# Reshaping a helical minibinder against a Vibrionaceae globin

The target, a globin domain-containing protein from Vibrionaceae, had this sequence: MDHHEVFNDSYLRCNENPEFFTLFYQIFWESSDHFREMFADTDMNHQIQMLRASLHILMLASVSTDAKELVKRFGVRHGTTGYGVKPEDLDIWFECMLQTVSICDRNWTPEVELAWRQCFAKGIEVMKAHCSGYLPLVD

The starting binder, 83 residues long, had this one: DEEEREIRTLSSLADYLRQLYEELSFMDDEEEKEEILEVLESMLDSVTEDVEELIKNNPGNPVAYVAKEQFKELKAEVREKRQ

The two are predicted to dock like this:
């Protein structure tokens, strides 16, 4: 099975759940007080909009040099001074996303998990390499 | 078959690019939208070249032609949106 097809079907099933993105943020904020504090005064609707777009951009970075450049530019622009995003934060972010998928995808299987990992591996690698970069969750 | 995998990847990519374009309707920030549209147009230029070469090497494969038309349609929509 093409992992892009498996991922796309899973994303569409998750997206049908109106609580999918809200649940992700709940799981992510519970994973560390640092993340909760990072978003303490943010507009939730805006954060969900950014998360939706960012999932597509990060996935596309695995198949497109142009998308990799977009990931780099967003990372530079949204990098923060002081307590910026660290490479390990991105790993935690993605594991929280996988946990959310395992709850929300009615047809979840280990094949679905593998597809998500394969689709996002390069995008996350690129973002980690350009440091404190882009977390689609931060204004 | 490597070419068969590449063709399926292009079909999936066409779907992903369309989905990203449709998600822009939910975004409030016009500067961020324009940045994404700029990248989308650049990606569509690049993948159009890739699919044309793939068609040259696989002239009987209908999936490649469908992907080409999907890229062409989306590219026109992106250009219109940027004006």
């Amino acid at each position: 099975m093409d992992h892009h097809e498996v991922f796309n079907d899973s994303y569409l099933r998750c997206n049908e759940n109106p609580e999918f993105f809200t649940l992700f943020y709940q799981i992510f904020w519970e994973s560390s007080d640092h993340f909760r504090e990072m978003f303490a005064d943010t507009d939730m609707n805006h954060q969900i909009q950014m998360l939706r777009a960012s999932l597509h951009i990060l996935m596309l970075a695995s198949v497109s040099t142009d998308a990799k450049e977009l990931v780099k530019r967003f990372g530079v622009r949204h990098g923060t001074t002081g307590y910026g995003v660290k490479p390990e934060d991105l790993d935690i972010w993605f594991e929280c996303m996988l946990q959310t998928v395992s709850i929300c995808d009615r047809n979840w299987t280990p094949e679905v998990e593998l597809a998500w990992r394969q689709c996002f591996a390069k995008g996350i690698e690129v973002m980690k390499a350009h440091c404190s970069g882009y977390l689609p969750l931060v204004d | 078959d490597e070419e068969e995998r590449e063709i399926r990847t292009l079909s999936s990519l066409a779907d992903y690019l369309r989905q990203l374009y449709e998600e822009l309707s939910f975004m409030d920030d016009e500067e961020e939208k324009e940045e994404i549209l700029e990248v989308l147009e650049s990606m569509l230029d690049s993948v159009t070249e890739d699919v044309e070469e793939l068609i040259k090497n696989n002239p009987g494969n209908p999936v490649a032609y469908v992907a080409k038309e999907q890229f062409k349609e989306l590219k026109a929509e992106v250009r219109e949106k940027r004006q």

The site lay mostly on the target's helices. It combined a hydrophobic stretch, including Met50, Ile57, Met59, Leu60 and Leu70, with polar residues such as Asn8, Gln49, Arg52, His56, Asp66 and Arg77. The binder faced it with its first two helices and the loop between them.

All structures here were computed, and every verdict on binding is a prediction drawn from the modeled interface, not a measurement. Each mutant was made from the incumbent, the best design so far, and compared with it. A mutation was carried forward only if its mutant became the new incumbent.

## The loop and its flanking helices

Met27Leu left predicted binding about the same. The binder's Met27, in the loop, had only grazed the target's Gln49, Met50 and Ala53, whereas leucine packed against the latter two. Elsewhere, the binder's Met43 lost contact with the target's Asp66 and Ala67, so gains and losses may have canceled.

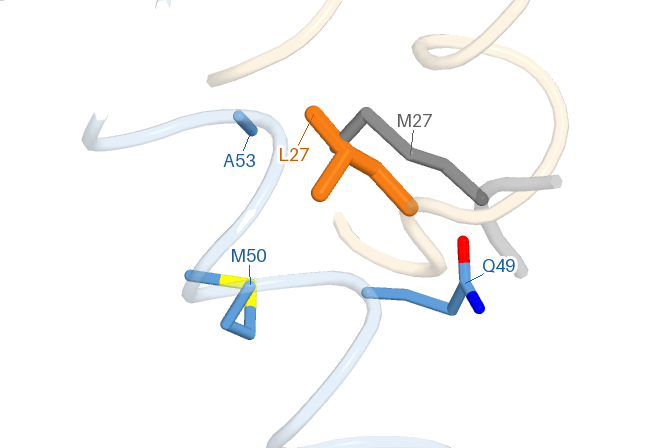
Met27Leu beside the target's Gln49, Met50 and Ala53, with the old side chain in gray, the new one in orange and target residues in blue. In every panel, a dashed line is a polar contact in that particular model; the description keeps to bonds found in a majority of the models.

The mutant combining Leu13Ser, Glu35Lys and Glu38Tyr ranked worse. It could not be placed confidently on the target. In the incumbent, Leu13 of helix 1 had brushed the target's Leu60 and Val63, while in helix 2 Glu35 had formed a salt bridge with the target's Arg77 and Glu38 had made no lasting contact. Putting lysine opposite arginine was a plausible cause, but so was losing the hydrophobic leucine.

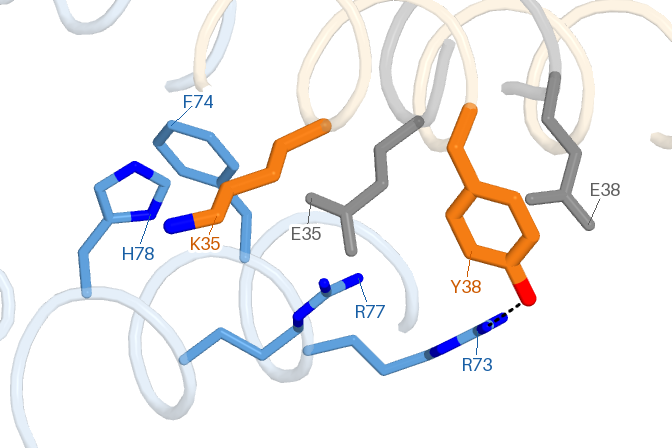
Glu35Lys and Glu38Tyr, with the target's Arg73, Phe74, Arg77 and His78.

Leu20Phe, in helix 1, was predicted to improve binding and became the incumbent. Leucine had rested on the target's His56 and Ile57; phenylalanine rested on His56 and Leu60. The binder's neighboring Tyr16 also gained packing and a hydrogen bond with that histidine. The broad aromatic ring probably filled this largely hydrophobic surface better than the smaller leucine.

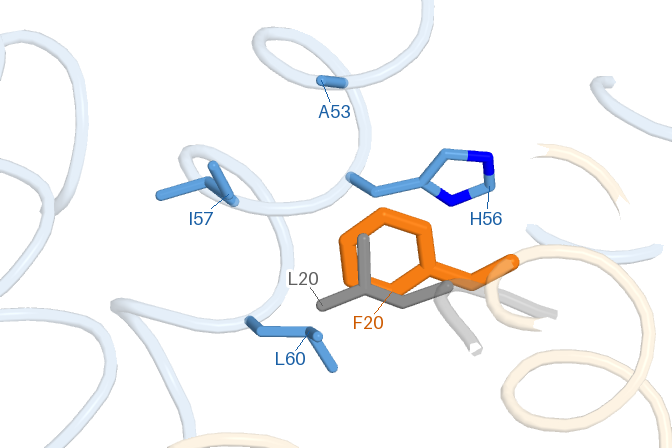
Leu20Phe, with the target's Ala53, His56, Ile57 and Leu60.

Leu17Lys with Glu23Ile, both in helix 1, gave a far poorer predicted binder. No reliable bound arrangement emerged. The binder's Leu17 had packed on the target's Leu60, and its Glu23 had made a salt bridge to the target's Arg52 and hydrogen bonds to Tyr11, Asn15 and His56. The pair put a charge at a hydrophobic contact and a hydrocarbon among polar partners, and their effects could not be separated.

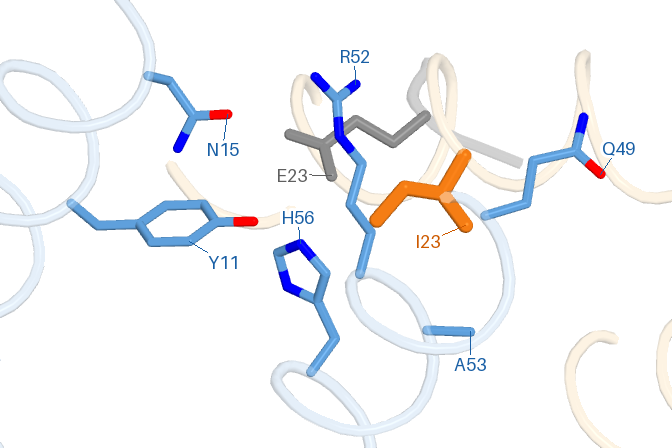
Glu23Ile, with the target's Tyr11, Asn15, Arg52 and His56.

Glu35Asp made no appreciable difference to the ranking. In this incumbent, the glutamate lay against the target's Leu70 and paired with both Arg73 and Arg77. The shorter aspartate kept only the Arg77 salt bridge, which suggested that the negative charge mattered more than the reach of the side chain.

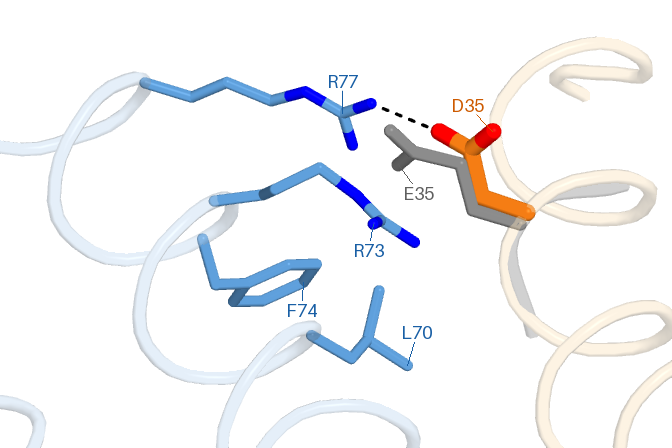
Glu35Asp, with the target's Leu70, Arg73 and Arg77.

With Phe20Gln and Glu23Gln together, the binder was predicted to bind much more weakly. Its position on the target became uncertain. Glutamine at 20 replaced the ring on the target's His56 and Leu60 with a polar amide. Glutamine at 23 could still form hydrogen bonds but had no charge to offer the target's Arg52. This mutant alone could not show which loss mattered.

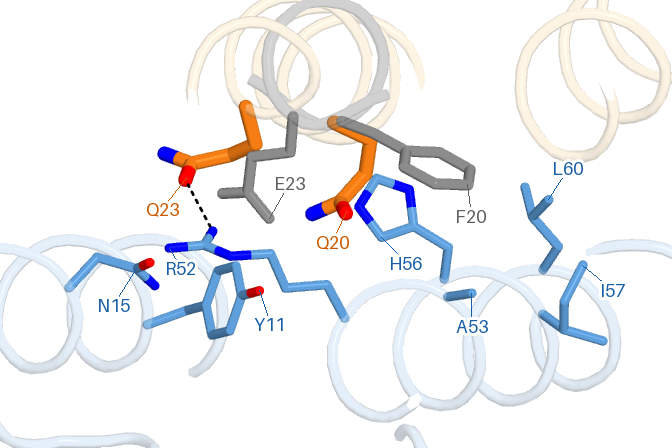
Phe20Gln and Glu23Gln, with the target's Arg52, His56, Ile57 and Leu60.

The triple mutant Glu23Ala, Met27Tyr and Ser42Lys was predicted to impair binding. Alanine gave up the glutamate's polar network and scarcely reached the target's Arg52. Tyrosine added contact with the target's Met50, while lysine, in helix 2, lay against the target's Asp66 without the hydrogen bond serine had made. The binder's Asp28 also lost its backbone hydrogen bond to the target's Gln49. The added packing apparently did not repay these polar losses.

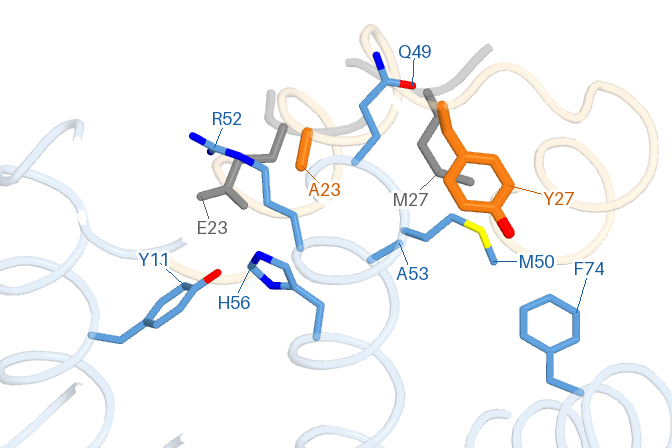
Glu23Ala and Met27Tyr, with the target's Tyr11, Met50, Arg52, Ala53 and His56.

## Helix 2 and the face of helix 1

Val47Phe ranked far better and took over as the incumbent. The valine, in helix 2, had made no consistent contact with the target, and phenylalanine only just reached the target's Val63 and Ser64. So light a touch did not explain so large a gain. The ring may have extended the hydrophobic face or steadied the binder's own helices.

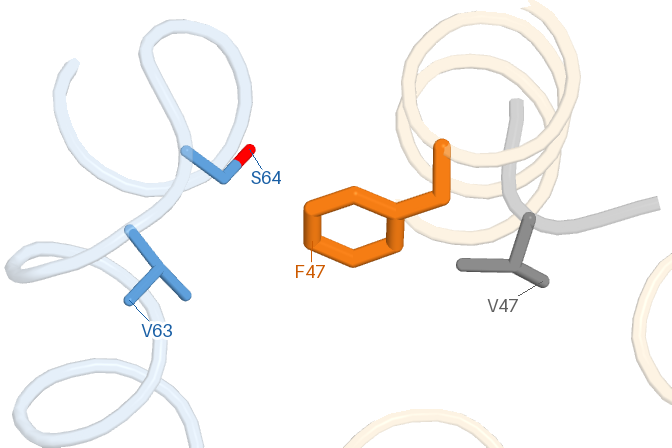
Val47Phe, with the target's Val63 and Ser64.

Gln19Arg, in helix 1, was neither a better nor a poorer predicted binder. Both side chains lay against the target's Leu12, and the new charge found no partner. The binder's Thr9 and Ser12 lost their packing on the target's His4 at no evident net cost.

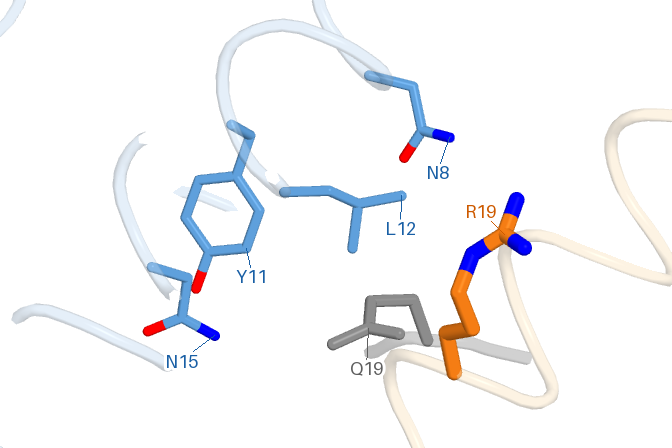
Gln19Arg, with the target's Asn8, Tyr11, Leu12 and Asn15.

The combination of Tyr16Phe, Glu32Ile and Met43Ile was predicted to bind more tightly, and all three were carried forward. Phe16 kept the tyrosine's packing on the target's Phe7, Asn8, His56, Met59 and Leu60, though not its hydrogen bond to His56. In helix 2, Ile32 exchanged a hydrogen bond to the target's His46 for packing on Met50, and Ile43 stayed on the target's Ser64 but left Leu60. A more hydrophobic face may have suited the site, although no one mutation could be credited.

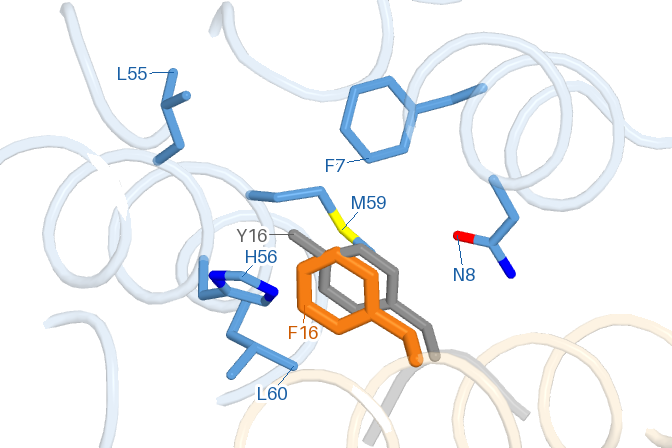
Tyr16Phe, with the target's Phe7, Asn8, His56, Met59 and Leu60.

Ile7Val with Leu17Ile ranked level with the incumbent. Neither side chain at binder position 7 engaged the target, and isoleucine at 17 packed on the target's Leu60 as leucine had. That contact seemed to accept another aliphatic residue of the same size.

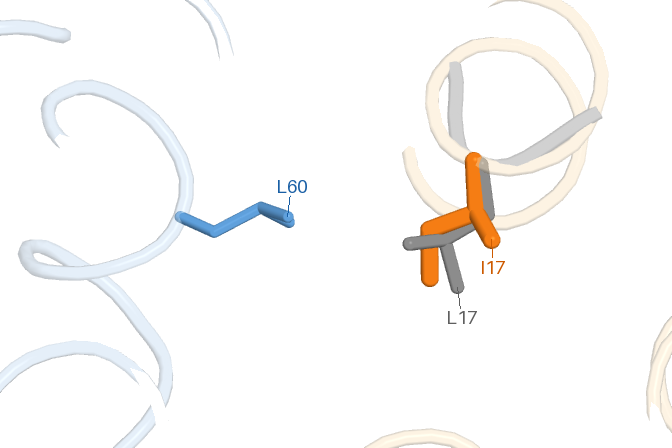
Leu17Ile, with the target's Leu60.

The mutant carrying Leu13Val, Leu17Phe and Glu35Phe ranked far worse. The smaller Val13 kept contact with the target's Val63 but lost Met59, and the bulkier Phe17 still met only Leu60. Phe35 packed on the target's Ile57, Phe74 and Arg77, but forfeited the salt bridges to Arg73 and Arg77. The binder's Ile36 and Val39 also lost contacts, hinting that helix 2 had shifted. Loss of the acid would fit the earlier results at 35, though position 13 had also changed in both unfavorable mutants.

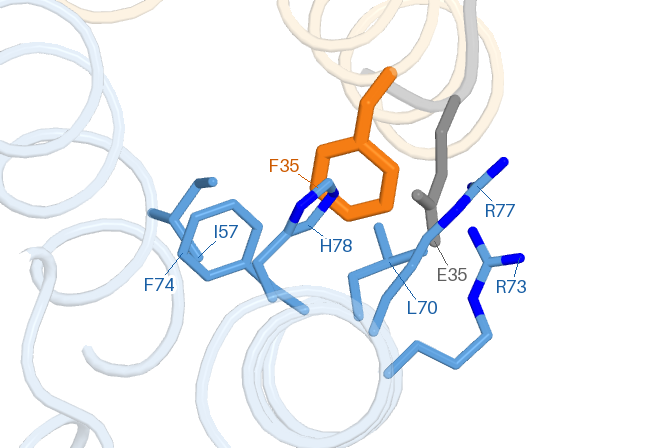
Glu35Phe, with the target's Ile57, Arg73, Phe74 and Arg77.

## The end of helix 1

Glu23Gln on its own left the ranking essentially unchanged. The salt bridge to the target's Arg52 gave way to a hydrogen bond and packing with the same arginine, and the hydrogen bonds to Tyr11 and Asn15 disappeared. The charge was therefore dispensable in this background, which pointed to Phe20Gln as the likelier source of the earlier double mutant's steep drop.

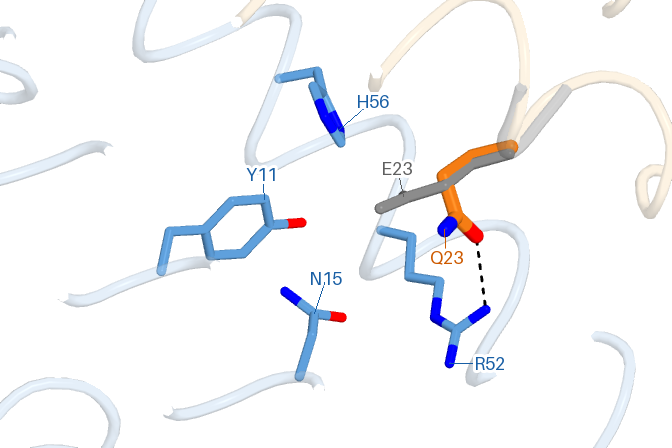
Glu23Gln, with the target's Tyr11, Asn15, Arg52 and His56.

Phe26Tyr had no clear effect on predicted binding. This binder residue held the target's Gln49 through a backbone hydrogen bond, which survived the mutation, and the added hydroxyl contacted nothing on the target.

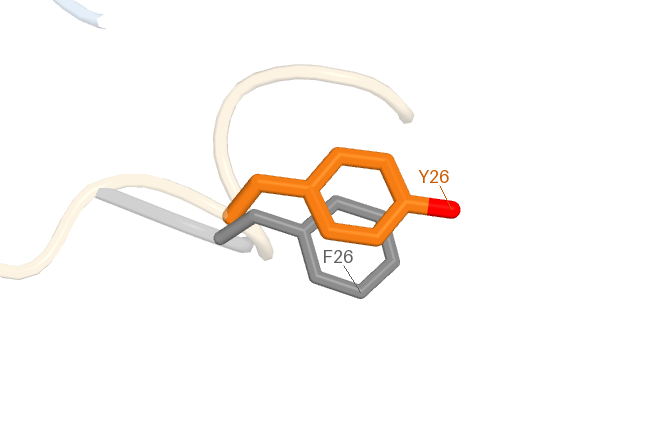
Phe26Tyr, with no target residue near enough to be drawn.

Phe20Leu together with Phe26Tyr made a poorer predicted binder. Phe20 had by then spread across the target's Ala53, His56, Ile57 and Leu60, whereas leucine reached only His56. Since Phe26Tyr alone had been neutral in the same incumbent, the loss could reasonably be assigned to position 20, mirroring the original gain from Leu20Phe.

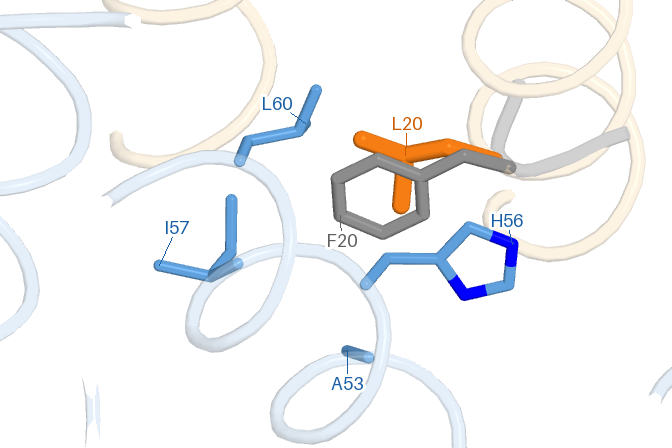
Phe20Leu, with the target's Ala53, His56, Ile57 and Leu60.

## The rim of the interface

Ser12Thr with Val39Thr ranked better and became the new incumbent. In helix 1, Thr12 kept the serine's packing on the target's His4 and met Asn8 by packing in place of a backbone hydrogen bond. In helix 2, Thr39 touched the target's Asp66 and Leu70, just as valine had. Threonine bears both a methyl and a hydroxyl, which may have suited these partly polar spots. The binder's Asp28 also gained a hydrogen bond to the target's His46, but came close to the like-charged Asp43. The contacts offered no clear cause for the gain.

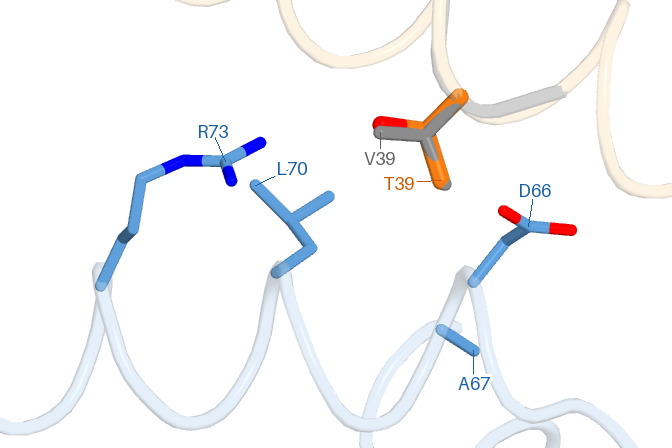
Val39Thr, with the target's Asp66, Ala67, Leu70 and Arg73.

Met27Phe with Lys81Leu was predicted to bind about as well as the incumbent. The ring settled against the target's Gln49 and Met50, which methionine had only skimmed, while binder position 81, in helix 3, stayed clear of the target. As with Met27Leu, closer packing by the loop brought no evident benefit.

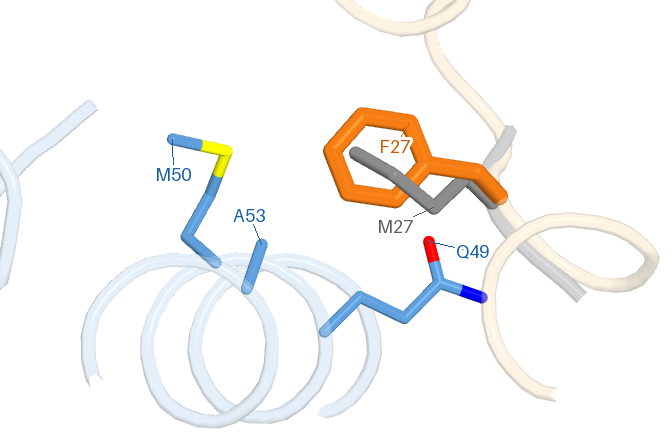
Met27Phe, with the target's Gln49, Met50 and Ala53.

Met27Phe, Glu34Met and Ser42Lys together produced no real change in rank. Phe27 again lay on the target's Gln49 and Met50, and position 34 of helix 2 made no stable contact. Lys42 touched the target's Asp66, as serine had, without forming a salt bridge. Its tolerance here suggested that Glu23Ala or Met27Tyr had been the greater liability in the earlier mutant containing all three.

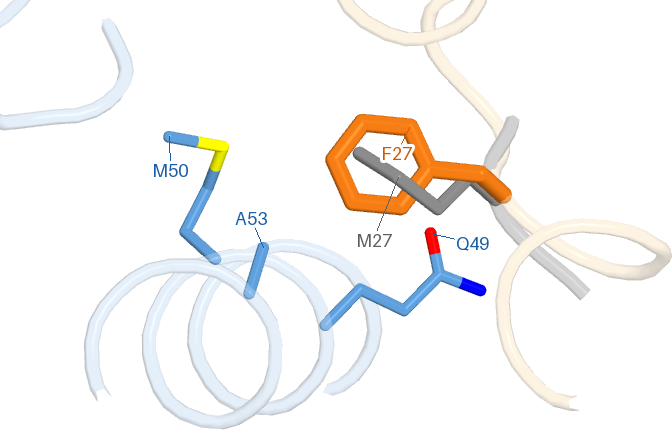
Met27Phe in this triple mutant, with the target's Gln49, Met50 and Ala53.

## What the target wanted from a binder

The best design carried Ser12Thr, Tyr16Phe, Leu20Phe, Glu32Ile, Val39Thr, Met43Ile and Val47Phe. It ranked far better than the starting binder, and its interface was predicted with confidence.

Its sequence was: DEEEREIRTLSTLADFLRQFYEELSFMDDEEIKEEILETLESILDSFTEDVEELIKNNPGNPVAYVAKEQFKELKAEVREKRQ

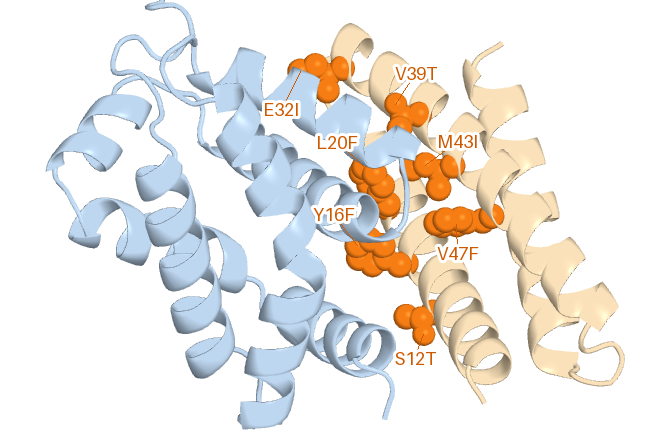
The whole final complex, with the target in pale blue, the binder in pale orange and the side chains that differ from the start as orange spheres.

The predictions favored a hydrophobic face on helix 1, with the binder's Phe16 and Phe20 covering the target's His56 and Leu60, supported by Leu13 and by leucine or isoleucine at 17. The case for a ring at 20 was the firmest, having been tested in both directions. On helix 2 they strongly favored phenylalanine at 47, beside the target's Val63 and Ser64. The isoleucines at 32 and 43 and the threonines at 12 and 39 were favored as groups, with their individual contributions unresolved.

Around this core, the predictions favored an acid at binder position 35, facing the target's Arg73 and Arg77, and glutamate or glutamine at 23, facing Arg52. Positions 19, 26, 27 and 42 tolerated substitutions without gaining from them. The clearest mutation to avoid was shrinking Phe20. On the weaker evidence of combined mutants, the predictions also argued against a polar residue at 20, a smaller one at 13, a charged or bulky one at 17, a nonpolar one at 23 and removal of the negative charge at 35.